Interviewer: Which surface of the target does the binder cover?

Designer: A mostly helical patch, including the loops between helices, on a bacteriophage CI repressor N-terminal domain-containing protein from Micrococcales. All structures and binding effects described here are computed predictions, not measurements.

Interviewer: The target sequence is: MTNGITPSVEEKIFSRQDLAERYGVPVQTISIWKQKGYGPRSFRAGKYTRYRLSDILAWEESQVDASE

The starting binder, an antibody Fv, is: VH: QVQLVQSGAEVKKPGASVKVSCKASGYTFTDDFMHWVRQAPGQGLEWMGRIDPDTGTAKYAPRLQDRVTMTRDTSTSTVYMELSSLRSEDTAVYYCARQGFDPTGILKDSWYWGQGTTVTVSS VL: DVVMTQSPLSLPVTLGQPASISCKSSQSVYELLGFSQLNWFQQRPGQSPRRLIYKASKRDSGVPDRFSGSGSGTDFTLKISRVEAEDVGVYYCMQQTNSSATFGQGTRLEIK

Structure prediction before any mutation:
């Protein structure tokens, strides 16, 4: 752990459409995932749902570990 | 029950365009992808592209992207595939196929195919 | 620009004997959440295609357990443990990415 200061890197922010394109699923699938509490952690930017790349990667890692 | 009903057979001349329709029922039209796949006589399947009917956004096979357009009409639950600058090599059966996504399973999907539309391109 | 190459292209099989179809990809097949996005379709004579296998190894609904899929990376296999008369048709592998899909050229299975 550095002295509590990490390099400033602009984190990529995904829309629902960006996430749908990442996974190759319809946008409605992403909406349904969110409604059911499934999928990457999200945050609100005004009325819009957004996803940080770091949260996307963390969720994906948890899905790979749980897969059989 | 899922149903995909395609428009009837077409005969076209080289250089013309064809627009094939696929009317969907038995599921929420805007939830799922619609694919188009063609099959020339005695040949294998060729993926042409797919559309997300909710957004109207499509992805196309690179070989066809300059000649193919996919659209939809949500009020009639119908997707369309238009292929322009027809050649004799475009003679094929054109299928629409729904890729449905099950929100209860991790990336579980299902595929259902239309009956096919024969397009014949001849001079 | 992914190319899927099937072998053999023609597969005559005696009833009750096993059959095996290979599908090789020009590059690693897209993995999503740890699952290869590789499908197998069956097309019986005069019919629209039907999916048999998804995620390389999972049987679709209603598909008999004599069908199995395996593989990862660039090499995939469909096996039929005991061929039945109703299995006559053409079999296609298909890889699917987030933006595209590609079929193999097909394997025609016939009863000899």
């Amino acid at each position: 752990m550095t002295n509590g200061i990490t390099p400033s890197v602009e984190e990529k922010i995904f829309s629902r459409q960006d996430l749908a394109e990442r996974y190759g699923v319809p946008v409605q699938t992403i909406s349904i995932w969110k409604q059911k509490g499934y999928g990457p952690r999200s945050f609100r930017a005004g009325k819009y749902t957004r996803y940080r790349l770091s949260d996307i990667l963390a969720w994906e890692e948890s899905q790979v570990d749980a897969s059989e | 029950q899922v149903q995909l009903v395609q428009s009837g057979a077409e005969v076209k001349k080289p250089g013309a365009s064809v627009k094939v329709s696929c009317k969907a029922s038995g599921y929420t039209f805007t939830d799922d992808f619609m694919h188009w796949v063609r099959q020339a006589p005695g040949q294998g399947l060729e993926w042409m592209g797919r559309i997300d009917p909710d957004t109207g956004t499509a992805k196309y096979a690179p070989r066809l992207q300059d000649r193919v357009t996919m659209t939809r009409d949500t009020s009639t639950s119908t997707v369309y595939m238009e292929l322009s600058s027809l050649r004799s090599e475009d003679t094929a059966v054109y299928y629409c196929a729904r890729q449905g996504f099950d929100p209860t399973g991790i990336l579980k999907d299902s595929w259902y195919w239309g009956q096919g539309t024969t397009v014949t391109v001849s001079s | 620009d992914v190319v899927m190459t099937q072998s053999p292209l023609s597969l005559p099989v005696t009833l009750g004997q096993p059959a095996s179809i290979s599908c090789k990809s020009s590059q690693s097949v897209y993995e999503l959440l740890g699952f290869s996005q590789l499908n197998w379709f069956q097309q019986r004579p005069g019919q629209s295609p039907r999916r048999l296998i998804y995620k390389a190894s999972k049987r679709d609904s209603g598909v008999p357990d004599r069908f199995s899929g395996s593989g990862s990376g660039t090499d995939f296999t469909l096996k039929i443990s005991r061929v039945e008369a109703e299995d006559v048709g053409v079999y296609y592998c298909m890889q699917q990415t987030n933006s595209s899909a590609t079929f193999g050229q097909g394997t025609r299975l016939e009863i000899k």

How do they meet?

Designer: H: and L: mark the binder's heavy and light chains, each numbered sequentially rather than by an antibody scheme. Target residues have no prefix. CDR-H1 and CDR-H2 cover Gly24 through Gln28, and CDR-H3 extends to Ile32, Lys36 and Tyr38. The light chain meets Glu21 through Tyr23 and the helix carrying Trp59 and Gln63.

Interviewer: Round 1 is H:F33N. What happens?

Designer: H:Phe33, in CDR-H1, lies against the loop of Gly24, Val25 and Pro26. With asparagine, predicted affinity decreases sharply. The binder cannot be placed reliably, so its new contacts are unknown, but a small polar amide probably cannot replace a ring on this nonpolar surface. The starting design remains the current lead.

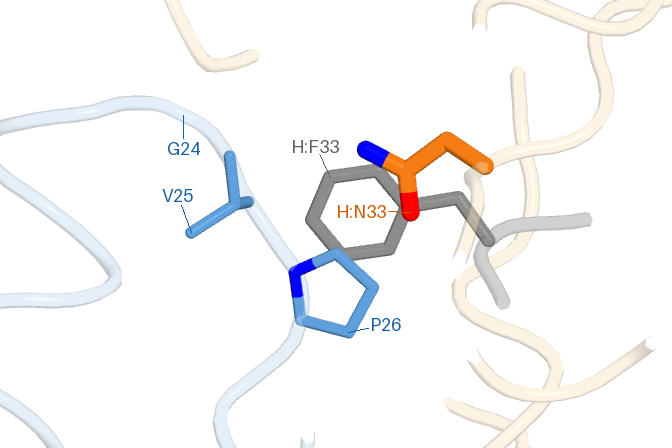
H:F33N beside target Gly24, Val25 and Pro26, with the old side chain gray, the new one orange and target residues blue. Throughout, dashed lines are the polar contacts of just the one model drawn; the text counts only contacts that most of the models share.

Interviewer: What about L:N98P, in CDR-L3?

Designer: L:Asn98 hydrogen-bonds to the backbone of Glu21. Predicted affinity increases with proline, and this variant becomes the current lead. L:Pro98 rests against Arg22, Tyr23 and Gly24, while H:Asp54 gains contact with Val27. A compact ring that also stiffens the binder's loop may be worth more than the lost hydrogen bond.

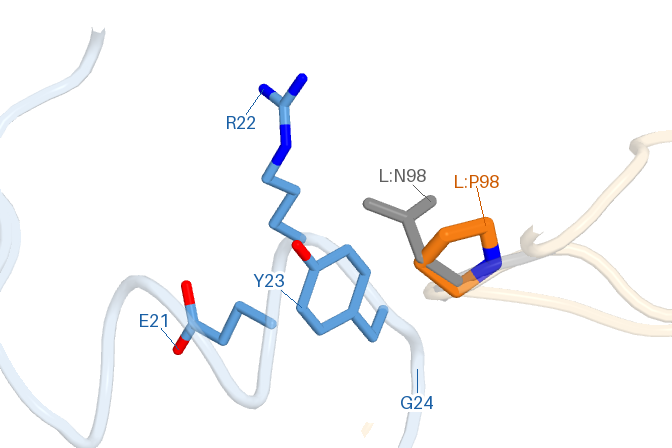
L:N98P with target Glu21 through Gly24.

Interviewer: Round 3 tries H:L107Y on that background.

Designer: H:Leu107, in CDR-H3, touches Trp33 and Tyr38. The mutation leaves predicted affinity about the same and is not kept. Tyrosine finds no consistent contact with the target, which suggests the leucine's contacts contribute little.

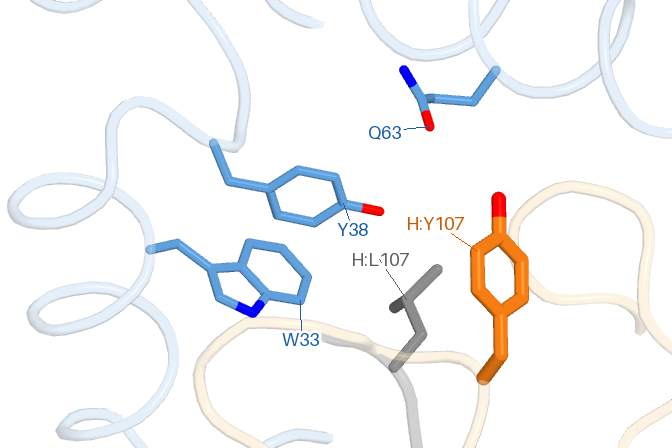
H:L107Y with target Trp33, Tyr38 and Gln63.

Interviewer: How does L:P98R compare with the current lead?

Designer: It replaces the proline lying along Arg22, Tyr23 and Gly24, and brings a large decrease in predicted affinity. Arginine still touches Arg22 and Gly24 and hydrogen-bonds to the Arg22 backbone, but loses Tyr23. Elsewhere, the H:Ile106 backbone gains a bond to Tyr38, while H:Asp54 loses Val27 and L:Leu33 loses Trp59. A flexible, positive side chain beside Arg22 may be costly. Proline stays.

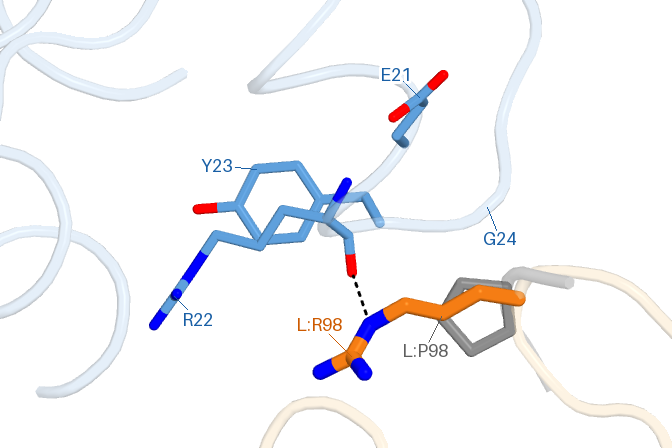
L:P98R with target Glu21 through Gly24.

Interviewer: Round 5 returns to CDR-H1 with H:F33M.

Designer: This again removes the ring covering Gly24, Val25 and Pro26. Predicted affinity decreases steeply, so phenylalanine is retained. There is no trustworthy model of the complex to inspect. Since methionine is nonpolar too, hydrophobicity alone seems insufficient, and the ring's flat, rigid shape probably matters.

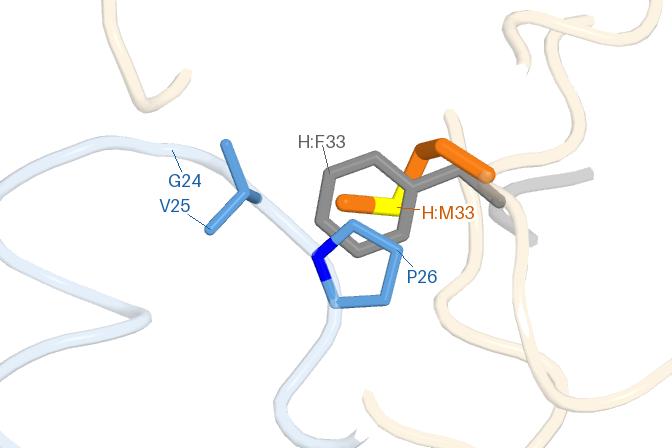
H:F33M with target Gly24, Val25 and Pro26.

Interviewer: And nearby, H:D31Y?

Designer: H:Asp31 only grazes Pro26, Gln28, Thr29 and Ile32. Predicted affinity is essentially unchanged, and the current lead stands. Tyrosine settles against Gln28, but H:Asp54 loses Val27 and L:Phe35 loses Ser67, so the gain and losses may cancel.

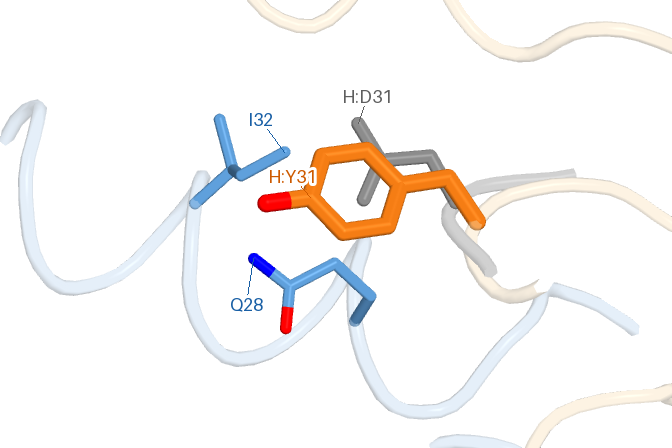
H:D31Y with target Gln28 and Ile32.

Interviewer: What does H:D54Y do in round 7?

Designer: H:Asp54, in CDR-H2, touches Val27 and Gln28 and hydrogen-bonds to the latter. Tyrosine increases predicted affinity and joins L:N98P in the current lead. It touches the same residues without the hydrogen bond. A broad ring probably covers this end of the helix better, and avoids holding a charge beside nonpolar Val27.

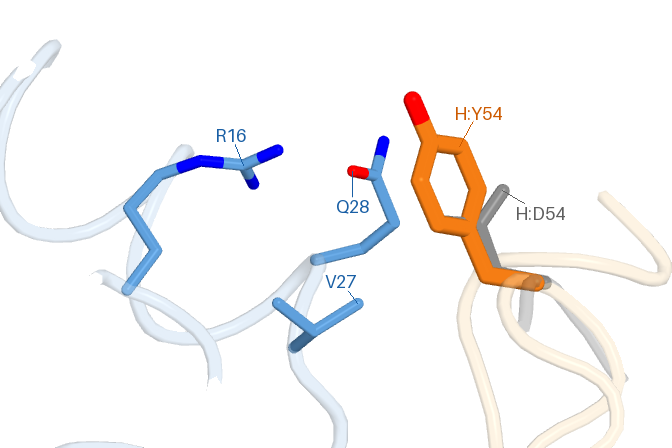
H:D54Y with target Arg16, Val27 and Gln28.

Interviewer: And H:T55Y, next door?

Designer: H:Thr55 sits against Val27. Predicted affinity holds about level, so threonine stays. Tyrosine preserves that contact and adds a hydrogen bond to Arg16, which may be too exposed to water to offer a net benefit.

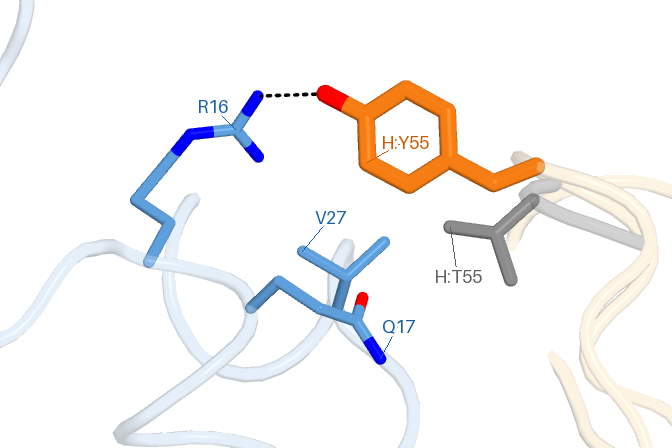
H:T55Y with target Arg16, Gln17 and Val27.

Interviewer: Round 9 moves to CDR-L1 with L:L33Y.

Designer: In the current lead, L:Leu33 contacts Trp59 and Gln63. Here predicted affinity decreases, and the mutation is dropped. Tyrosine keeps those neighbours and reaches Glu60, while L:Tyr30 gains a hydrogen bond to the Arg22 backbone. These contacts do not explain the decrease, though the larger, more polar ring may fit the helix less comfortably.

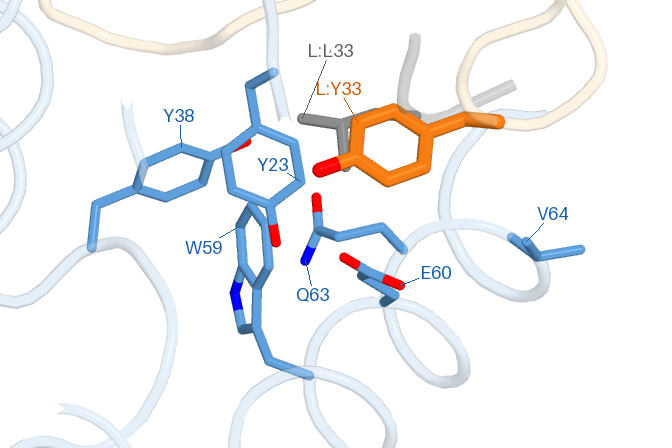
L:L33Y with target residues including Trp59, Glu60 and Gln63.

Interviewer: What if a hydroxyl is removed, with H:Y54F?

Designer: H:Tyr54 lies over Val27 and Gln28. There is no appreciable change in predicted affinity. Phenylalanine covers the same residues, suggesting that the ring supplies the benefit and the hydroxyl is dispensable. The current lead keeps tyrosine.

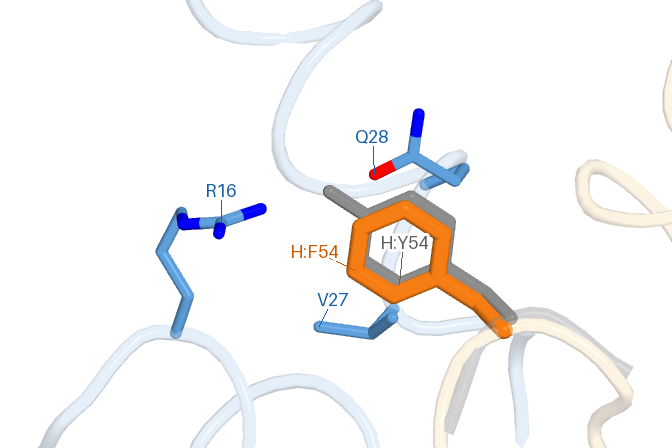
H:Y54F with target Arg16, Val27 and Gln28.

Interviewer: Round 11 is H:D52M. What does that aspartate do?

Designer: H:Asp52, in CDR-H2, touches Pro26 and hydrogen-bonds to the backbone of Val27. Methionine greatly decreases predicted affinity and is set aside. The bound arrangement is too uncertain to read. Backbone NH groups at the start of a helix often need a partner, and methionine is probably a poor substitute for a carboxylate in that role.

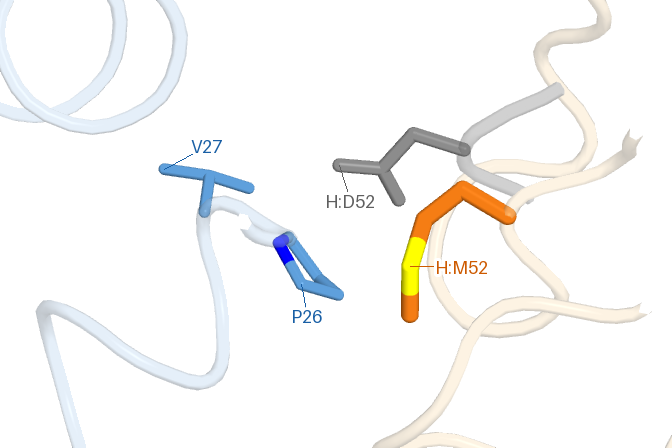
H:D52M with target Pro26 and Val27.

Interviewer: And H:D52N, at the same position?

Designer: This exchanges the aspartate at Pro26 and the Val27 backbone for a neutral residue of similar size. The decrease in predicted affinity is again large, so aspartate stays. Asparagine bonds to Gln28 instead. H:Phe33 loses Gly24, and H:Tyr54 and H:Thr55 lose Val27. New hydrogen bonds involving backbone atoms, from H:Thr30 to Gln28, H:Ile106 to Tyr38 and L:Tyr30 to Arg22, do not compensate. Together with methionine, this suggests that the negative charge and its geometry anchor the binder at the start of the helix.

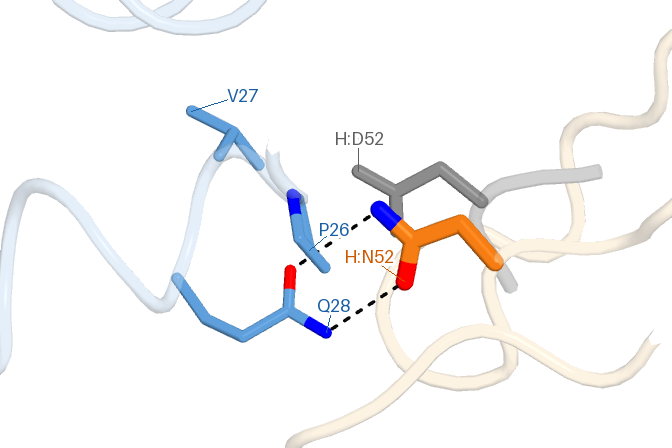
H:D52N with target Pro26, Val27 and Gln28.

Interviewer: How does H:G105N fare in round 13?

Designer: H:Gly105, in CDR-H3, makes only glancing contact with Trp33 and Tyr38. Predicted affinity increases, and the mutation enters the current lead. Asparagine itself merely brushes Tyr38, but its neighbours engage: H:Phe101 reaches Thr29, the H:Asp102 backbone bonds to Trp33, and H:Thr104 meets Lys36. Meanwhile, L:Pro98 loses Arg22 and Tyr23. The benefit looks indirect, perhaps because replacing flexible glycine favors a loop shape that fits the target.

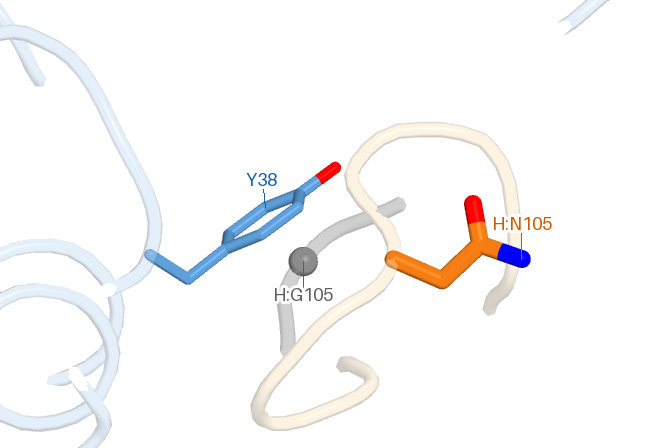
H:G105N near target Tyr38, with the old binder laid onto the new pose.

Interviewer: What about H:P103E, in the same loop?

Designer: H:Pro103 leans on Lys36. Predicted affinity hardly moves, and proline is retained. Glutamate touches Ile32 and Lys36 and forms a salt bridge with the lysine. The cost of shedding water and losing proline's rigidity may offset that attraction.

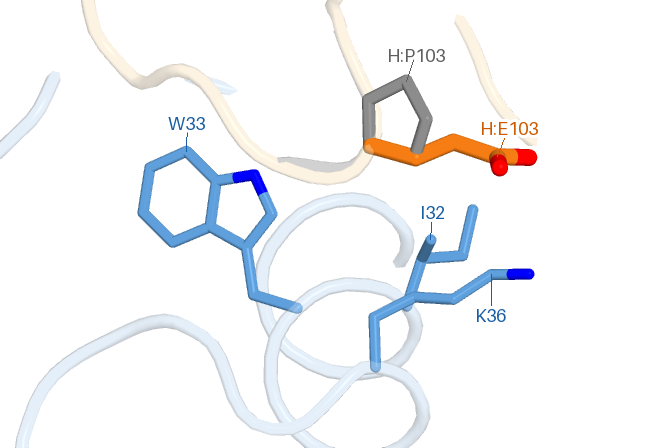
H:P103E with target Ile32, Trp33 and Lys36.

Interviewer: Round 15 tries H:I106M.

Designer: H:Ile106 nestles among Tyr23, Trp33, Tyr38 and Trp59, with its backbone hydrogen-bonded to Tyr38. Methionine gives much the same predicted affinity and is not carried forward. It preserves all those contacts, so this aromatic pocket seems to accept either nonpolar shape.

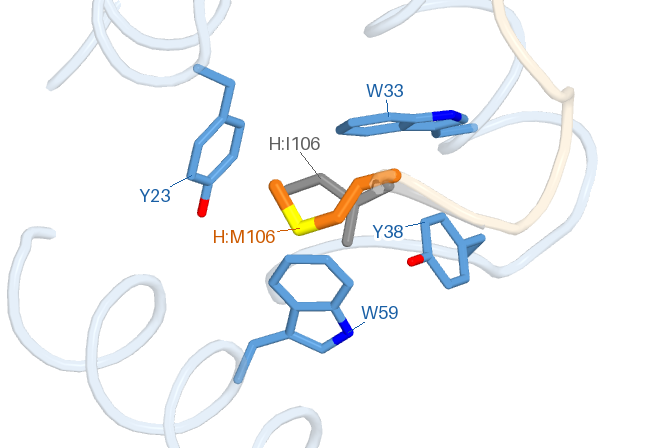
H:I106M with target Tyr23, Trp33, Tyr38 and Trp59.

Interviewer: And H:D102G?

Designer: H:Asp102 bonds to Trp33 through its backbone. Removing the side chain leaves predicted affinity roughly where it is, and the current lead is unchanged. Glycine keeps the bond, although H:Pro103 loses Lys36. The backbone probably does the useful work here.

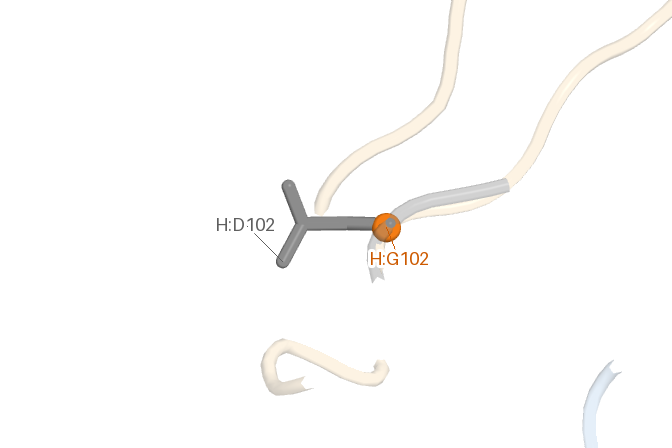
H:D102G, with no target residue close enough to be drawn.

Interviewer: Which design ranks best overall?

Designer: The one carrying L:N98P + H:D54Y + H:G105N. It shows a large increase in predicted affinity over the start, and its interface is modelled with confidence.

Its sequence is: VH: QVQLVQSGAEVKKPGASVKVSCKASGYTFTDDFMHWVRQAPGQGLEWMGRIDPYTGTAKYAPRLQDRVTMTRDTSTSTVYMELSSLRSEDTAVYYCARQGFDPTNILKDSWYWGQGTTVTVSS VL: DVVMTQSPLSLPVTLGQPASISCKSSQSVYELLGFSQLNWFQQRPGQSPRRLIYKASKRDSGVPDRFSGSGSGTDFTLKISRVEAEDVGVYYCMQQTPSSATFGQGTRLEIK

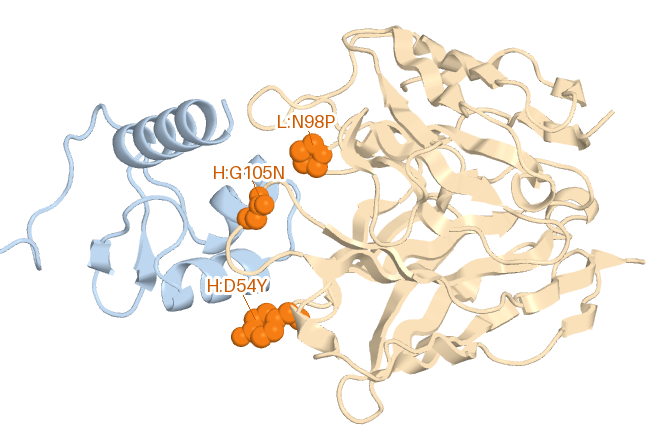
The whole final complex, with the target pale blue, the binder pale orange and side chains that differ from the start as orange spheres.

Interviewer: What does this target want from a binder?

Designer: The predictions favor a precise fit around Gly24 through Gln28. That means the ring of H:Phe33 over the target loop, the carboxylate of H:Asp52 at the Val27 backbone, and tyrosine or phenylalanine at H:54 covering Val27 and Gln28. On the light chain, they favor compact L:Pro98 beside Gly24, and leucine over tyrosine at L:33, against the helix carrying Gln63.

In CDR-H3, they favor asparagine over glycine at H:105, probably for loop shape, while either isoleucine or methionine at H:106 fills the aromatic pocket.

The changes to avoid are removing the ring at H:33, losing the charge at H:52 and putting arginine at L:98. An added hydrogen bond to Arg16 or salt bridge to Lys36 brings no clear predicted gain, so the fit of a side chain seems a better guide here than the addition of a polar contact.